Scientist: The target is small ribosomal subunit protein bS6 from unclassified Actinomycetota.

Target sequence: MNSYELVLILRTDVADEERTAVLERTKEIITGDKGAIVKIDEWGKRRLAYEIKDALDGVYYILYFEATVKTLDEVTRVLGITDNVLRFMPIRHERPFGALQPAAATASGAEQA

Starting minibinder sequence: GLDDLKDLIKIVAETRVFEYFEENGEPKGRERFKFRFTVFFNDNDDDGELVEYEVEVNVEVEHDDDGERLRFTVDFKVINQ

A model of the two together, with the target as the first chain:
């Protein structure tokens, strides 16, 4: 069981429901195999450094989650064949999220940013 | 390619630095940050097969020429096993 961050960049030229479906599928893969979603940061629309699949911008998310290596492999396989995904990059977190950020201690000032 | 990796690393590093600034305030001069990330990246854009890299990322942040914007200089290197 590892802690991961995932940079996920989705197409801007599809309906919001399409982007949400990608996020929900990703969450289902993670939680369906004993993983857990810690948080999701939504950066919104941002310009790409390079044109990807005829897109000049993308909708950026950073997912924070706990999962096995097997689960991460399945997430990356699914994202790699999903047309609405422009780019993604998993990052292994060096510490468990709970150890770095006591969620209960920050509840009074808790924000998704 | 390597340009794609650099762009993604820059995004993550800037996110970490902006979070630091939200908690601690923006720098009055130049600040430097060093991060180590384990990233999984596709060197080739075409097949989705990811390779594990450990990278050391150096970020230098300072105000722009006008003093109104922050300028980020991000460099990274792959750390050998």
């Amino acid at each position: 069981m590892n802690s991961y961050e995932l940079v996920l960049i989705l197409r801007t030229d599809v309906a919001d429901e399409e982007r949400t479906a990608v996020l929900e599928r990703t969450k289902e893969i993670i939680t369906g195999d004993k993983g857990a979603i810690v948080k999701i940061d939504e950066w919104g629309k941002r310009r790409l450094a390079y044109e990807i699949k005829d897109a000049l911008d993308g909708v950026y998310y950073i997912l924070y989650f706990e999962a096995t290596v097997k689960t991460l492999d399945e997430v990356t396989r699914v994202l790699g064949i999903t047309d609405n995904v422009l780019r993604f990059m998993p990052i292994r977190h060096e510490r468990p999220f709970g150890a770095l950020q006591p969620a209960a201690a920050t509840a009074s000032g808790a924000e998704q940013a | 390619g390597l340009d794609d990796l650099k762009d993604l690393i820059k995004i993550v590093a800037e996110t970490r630095v902006f979070e630091y600034f939200e908690e601690n305030g923006e720098p009055k001069g130049r600040e430097r940050f060093k991060f180590r990330f384990t990233v999984f990246f596709n060197d080739n854009d075409d097949d989705g097969e990811l390779v594990e890299y450990e990278v050391e990322v150096n970020v230098e942040v300072e105000h722009d020429d006008d003093g109104e914007r922050l300028r980020f200089t991000v460099d990274f290197k792959v750390i050998n096993q």

Colleague: All structures and outcomes here are computed predictions, with no experimental check.

Scientist: Hypothetically, would E19Q+F35Y make this binder worse at binding the target or better?

Colleague: Neither, by prediction, so the starting design remains the template. Binder E19 sits near a like charge, target D41, whereas Q19 hydrogen-bonds to target Y64. Binder Y35 also gains a contact with target L100. However, binder E54 now approaches target E94, and their repulsion may offset these gains.

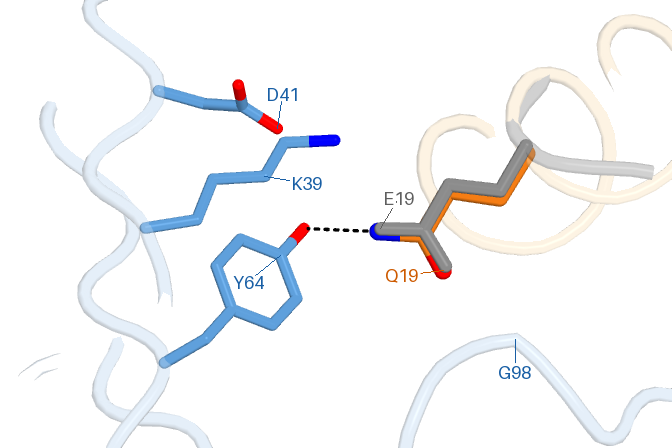
E19Q near target D41 and Y64, with the old binder laid onto the new pose, the old side chain gray, the new one orange and target residues blue. Throughout, dashed lines are the polar contacts of just the one model drawn; a bond that most other predictions lack is treated as absent in the text.

Scientist: Does D7E+K34R+F35Y confer improved recognition of the target?

Colleague: No, predicted recognition is about the same, and the template stays. Binder D7 rests against target A49, while the longer E7 only grazes target R47 and Y60. Binder R34 brushes target G109, and binder Y35 finds no lasting partner. The binder also shifts, taking its T15 away from target W43 and I62.

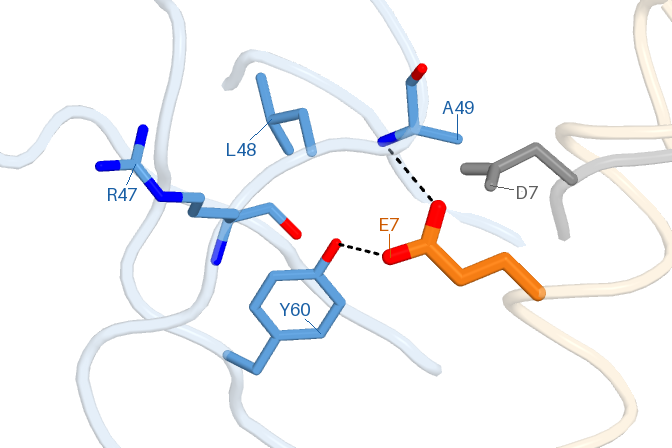
D7E beside target R47, A49 and Y60.

Scientist: Is the D3V+V39Y+F40L variant predicted to be a stronger binder than the template?

Colleague: No, it is modelled as weaker. Binder V3 reaches target Y50, and binder L40 keeps the backbone hydrogen bond to target P90 while adding target L72 and I91. But binder Y39 lacks valine's contact with target I91, binder F41 leaves target R87, and binder L50 leaves target P90. Tyrosine may be too bulky here, though its effect is not isolated.

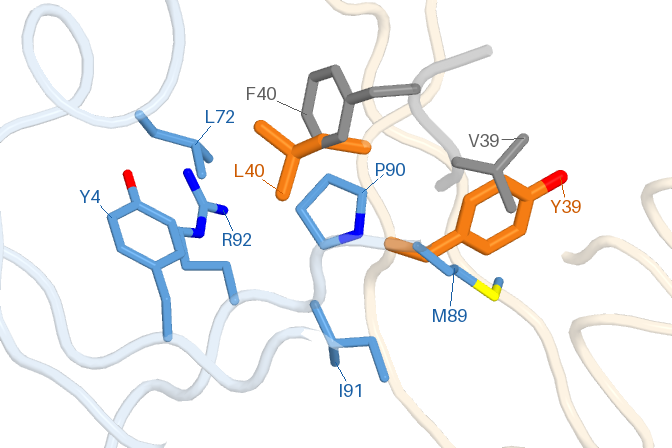
F40L and V39Y with target L72, M89, P90 and I91.

Scientist: I'd welcome your opinion on whether D4E+L8N+V17A pushes the predicted affinity up or down.

Colleague: Down, in the prediction. In the template, binder L8 lies against target R87 and M89, binder D4 skims target Y50 and R87, and binder V17 has no regular target partner. The variant cannot be placed reliably, so contacts do not reveal which substitution matters.

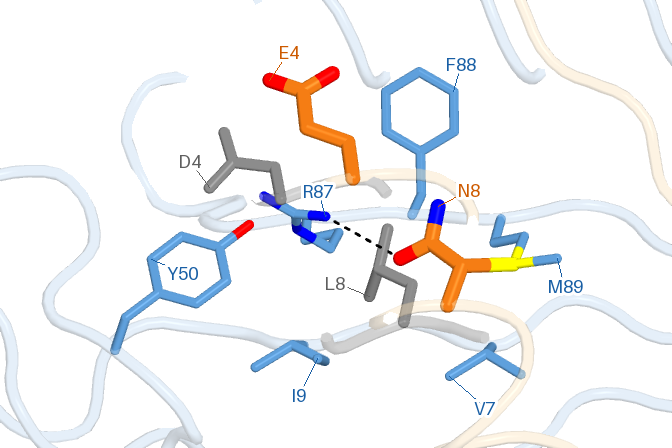
L8N and D4E near target Y50, R87 and M89.

Scientist: Does the L8F+F40H variant retain less predicted affinity than the template?

Colleague: Yes, it is expected to retain far less, and its placement is uncertain. Phenylalanine adds bulk where binder L8 meets target R87 and M89. Histidine puts a more polar ring where binder F40 covers target P90 and R92. Either could disturb the fit.

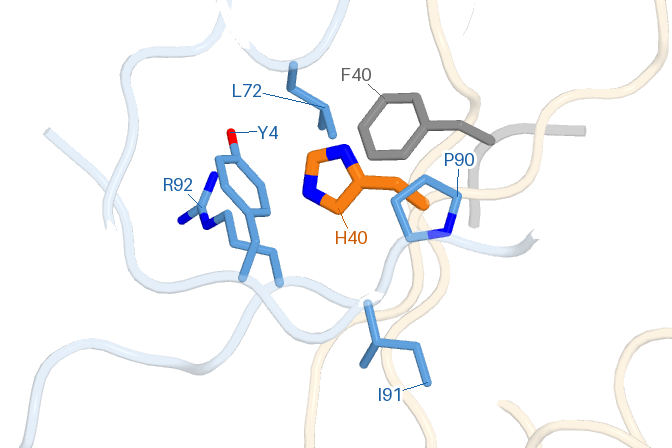
F40H among target Y4, L72, P90 and R92.

Scientist: Hypothetically, would L8K+E19W make binding worse or better?

Colleague: Worse, by prediction, with no dependable bound arrangement. Lysine brings a positive charge to a position beside target R87, which could repel it. Tryptophan removes the binder's acid near target D41, but needs much more room.

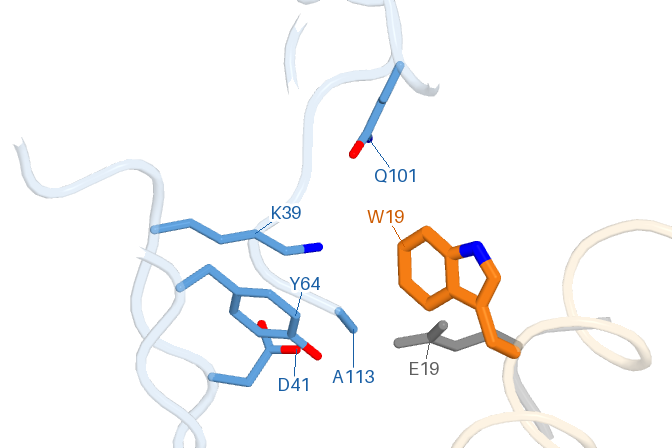
E19W near target K39, D41 and Y64, with the variant laid onto the template's pose.

Scientist: Does L8V+L50E improve recognition of the target?

Colleague: No, predicted recognition worsens greatly, and no clear docking emerges. Binder L50, in a loop, normally nestles against target T76, F88 and P90, a largely nonpolar patch that probably suits glutamate poorly. Valine also shortens the side chain facing target R87 and M89.

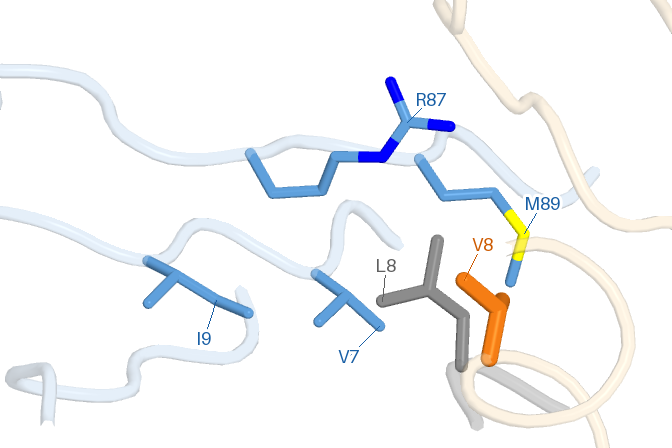
L8V near target R87 and M89, with the variant laid onto the template's pose.

Scientist: Is E22V+V39D expected to bind more strongly than the template?

Colleague: No, it is computed to be far weaker, with no trustworthy placement. Binder V39, on the first strand, touches target M89 and I91, and burying aspartate against those hydrophobic side chains would probably be costly. Binder E22 has no consistent target contact in the template, making it the less obvious suspect.

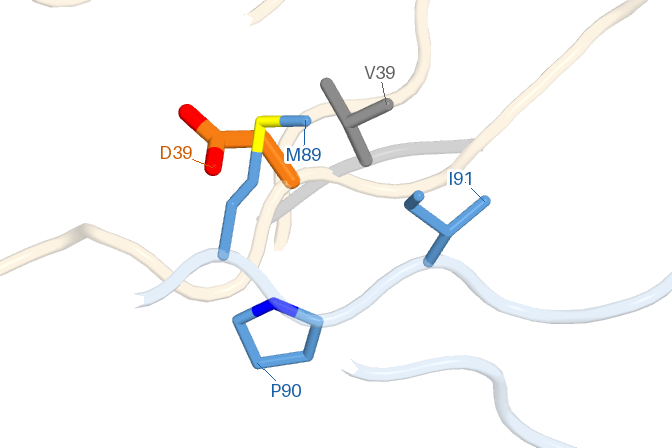
V39D beside target M89, P90 and I91, with the variant laid onto the template's pose.

Scientist: In your view, does E14W+V39Y push the modelled affinity up or down?

Colleague: Down, as modelled. Tryptophan cannot keep the salt bridge between binder E14 and target R46, and tyrosine again puts a large ring where valine fits against target M89 and I91. Both are plausible costs, but the variant's position is too uncertain to show either.

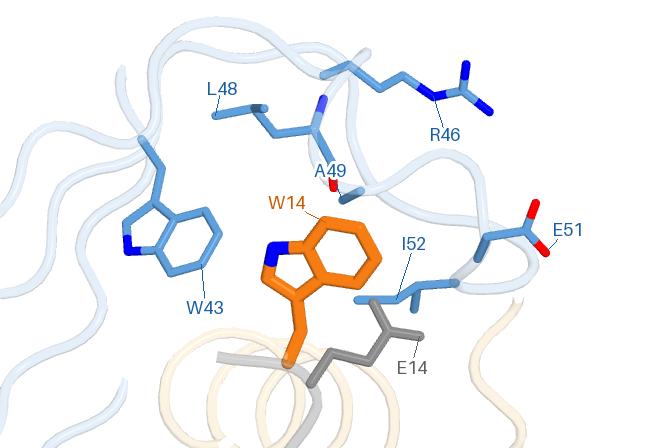
E14W near target W43, R46 and A49.

Scientist: Does R36N+T38I retain less computed affinity than the template?

Colleague: No, it is predicted to retain about the same, so the template is kept. Binder N36 loses only arginine's glancing contact with target E94. Binder I38, like threonine, rests on target R92 and pairs with its backbone. That hydrogen bond needs no particular side chain, which may explain the tolerance.

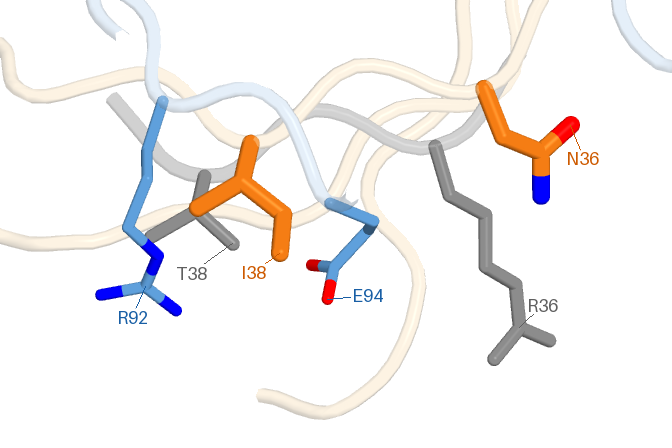
T38I and R36N with target R92 and E94.

Scientist: Would V12L+F40I+L50Q hypothetically make this a worse binder or a better one?

Colleague: Worse, the prediction says, and the bound arrangement is unresolved. Three hydrophobic binder residues change together: V12 against target I91, F40 against target P90 and R92, and L50 against target T76, F88 and P90. Altered shape or glutamine's polarity could be responsible.

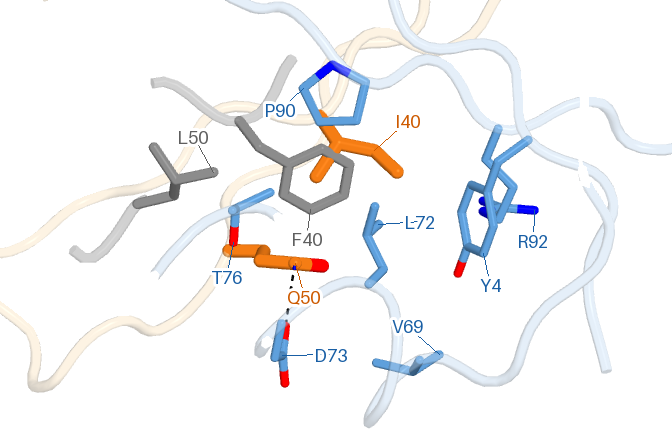
F40I and L50Q near target L72, T76, P90 and R92.

Scientist: Does D4N+L8A+F41L give improved recognition?

Colleague: No, predicted recognition falls sharply. Binder L8 and F41 both lean on target R87 and M89, so shrinking both may leave that patch poorly covered. D4N also removes a negative charge near target R87. Without a reliable placement, these remain inferences.

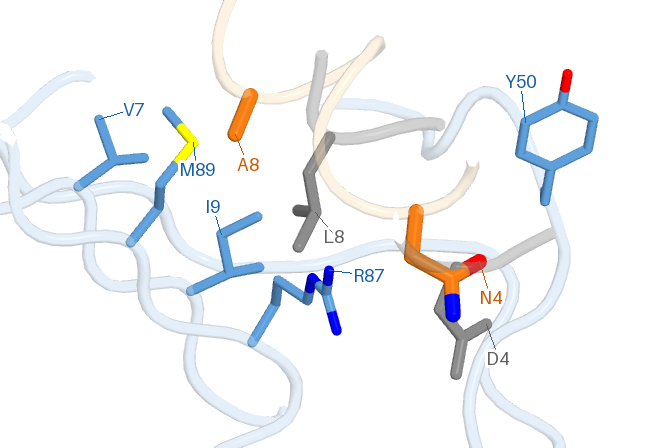
L8A and D4N near target Y50, R87 and M89.

Scientist: Is V12L+T15F+D45E a stronger binder than the template in the predictions?

Colleague: No, it is predicted to be weaker. Binder L12 keeps target I91 and adds target V7 and M89. Binder F15 keeps target W43 and I62 and adds target R46 and Y60. Binder E45 loses only a faint touch on target R87. The contacts do not explain the decline, and touching more residues need not mean fitting better.

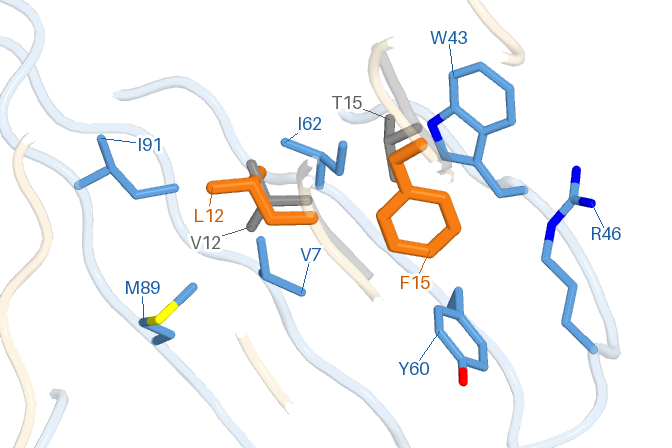
T15F and V12L with target V7, W43, I62 and M89, with the old binder laid onto the new pose.

Scientist: What is your opinion on E22Y+R36F+E52L: does expected affinity go up or down?

Colleague: Down, by prediction, with no settled docking. Leucine removes the salt bridge from binder E52, on the second strand, to target R92. That is a plausible cause, since binder E22 and R36 have little target contact in the template, but the new aromatic rings could also matter.

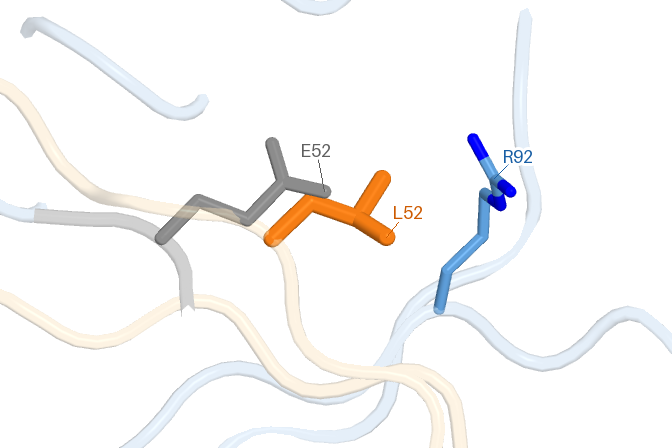
E52L beside target R92.

Scientist: Does L8N+V39L+F40L retain less predicted affinity than the template?

Colleague: No, it is predicted to hold far more, and it becomes the template. Binder N8 hydrogen-bonds to target R87 while staying against target M89. Binder L39 also touches target M89, though it gives up target I91. Binder L40 preserves the backbone bond to target P90 and adds target Y4 and I91. The binder shifts, bringing its I11 and V12 onto target M89, while its helix loses contacts with target Y60 and I62.

L8N and F40L each appear in an earlier variant that fares worse, so their company seems to matter. These three substitutions may suit the shifted arrangement together, and none can take the credit alone.

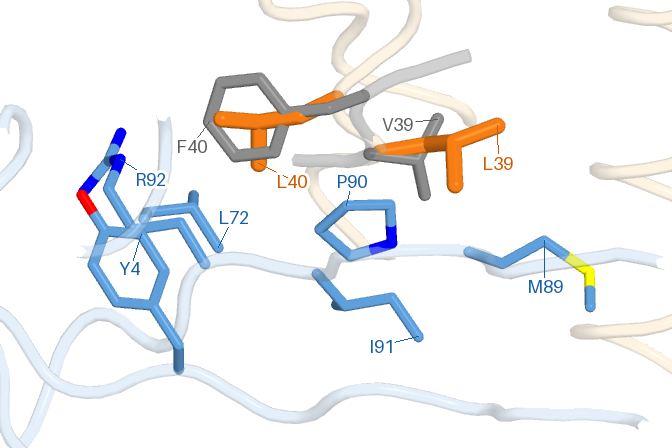
F40L and V39L with target Y4, M89, P90 and I91.

Scientist: Hypothetically, would adding D7E+E31G make binding worse or better?

Colleague: Neither, as computed, and neither substitution is kept. Binder D7 now touches and hydrogen-bonds to target Y50. Glutamate keeps the contact and reaches target R87 but loses the bond, perhaps an even trade. Binder I11 gains target I9, while binder position 31 has no steady partner either way.

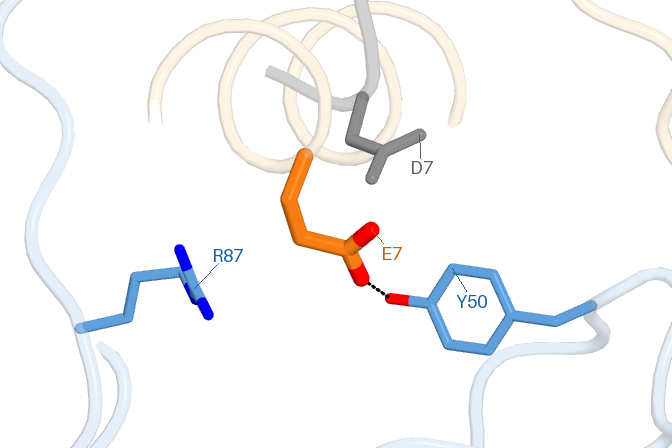
D7E with target Y50 and R87.

Scientist: Does T15L+E19Q confer improved recognition of the target?

Colleague: Yes, predicted recognition improves, and both substitutions are carried forward. Binder T15 touches only target W43, whereas leucine also reaches target V7, L48 and I62. Binder Q19 keeps the contact with target W43 and the hydrogen bond to target Y64, without placing a like charge near target E5. Binder E14 gains a hydrogen bond to the backbone of target A49, and binder F18 meets target L48. Fuller hydrophobic packing and reduced repulsion may both contribute, although E19Q alongside F35Y makes little difference in the starting design.

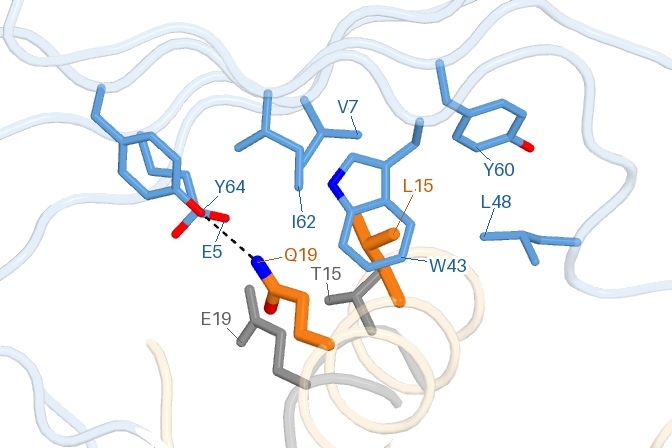
E19Q and T15L among target E5, V7, W43, L48, I62 and Y64.

Scientist: Which design is best overall?

Colleague: The one carrying L8N+T15L+E19Q+V39L+F40L. It is predicted to bind far better than the start, with a confidently modelled interface.

Its sequence is: GLDDLKDNIKIVAELRVFQYFEENGEPKGRERFKFRFTLLFNDNDDDGELVEYEVEVNVEVEHDDDGERLRFTVDFKVINQ

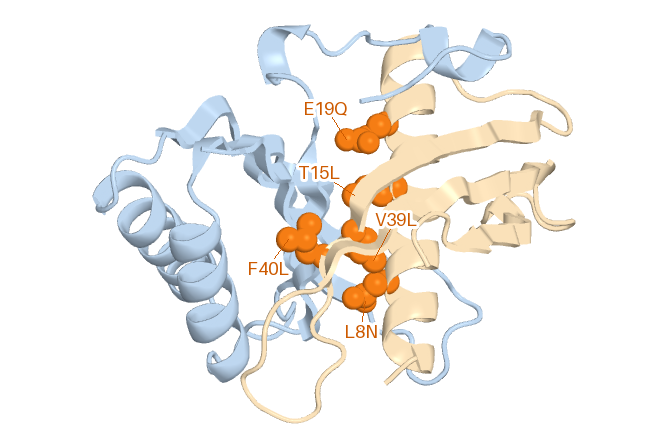
The whole final complex, with the target pale blue, the binder pale orange and side chains that differ from the start as orange spheres.

Scientist: What does this target want from a binder?

Colleague: The predictions favor a helix covering the target's sheet and a strand pairing with its edge. On the binder's helix, they favor a small hydrogen-bonding amide at 8 for target R87, aliphatic residues at 11 and 12 for target M89, and leucine at 15 for the hydrophobic patch around target W43. Binder R16 forms a salt bridge with target E5, and a neutral amide at binder position 19 bonds to target Y64.

On the binder's strand, positions 38 and 40 supply backbone hydrogen bonds to target R92 and P90. Threonine or isoleucine serves at 38, and leucines are favored at 39 and 40 in combination with binder N8. Nearby, the predictions favor keeping hydrophobic binder L50 against target L72 and T76, and acidic binder E52 beside target R92.

They disfavor variants that put charge at binder positions 8, 39 or 50, put aromatic rings at 8, 14, 15 or 39, shrink 8 and 41 together, or remove the acid at 52. Each of those changes comes with others, so these cautions apply most firmly to the combinations.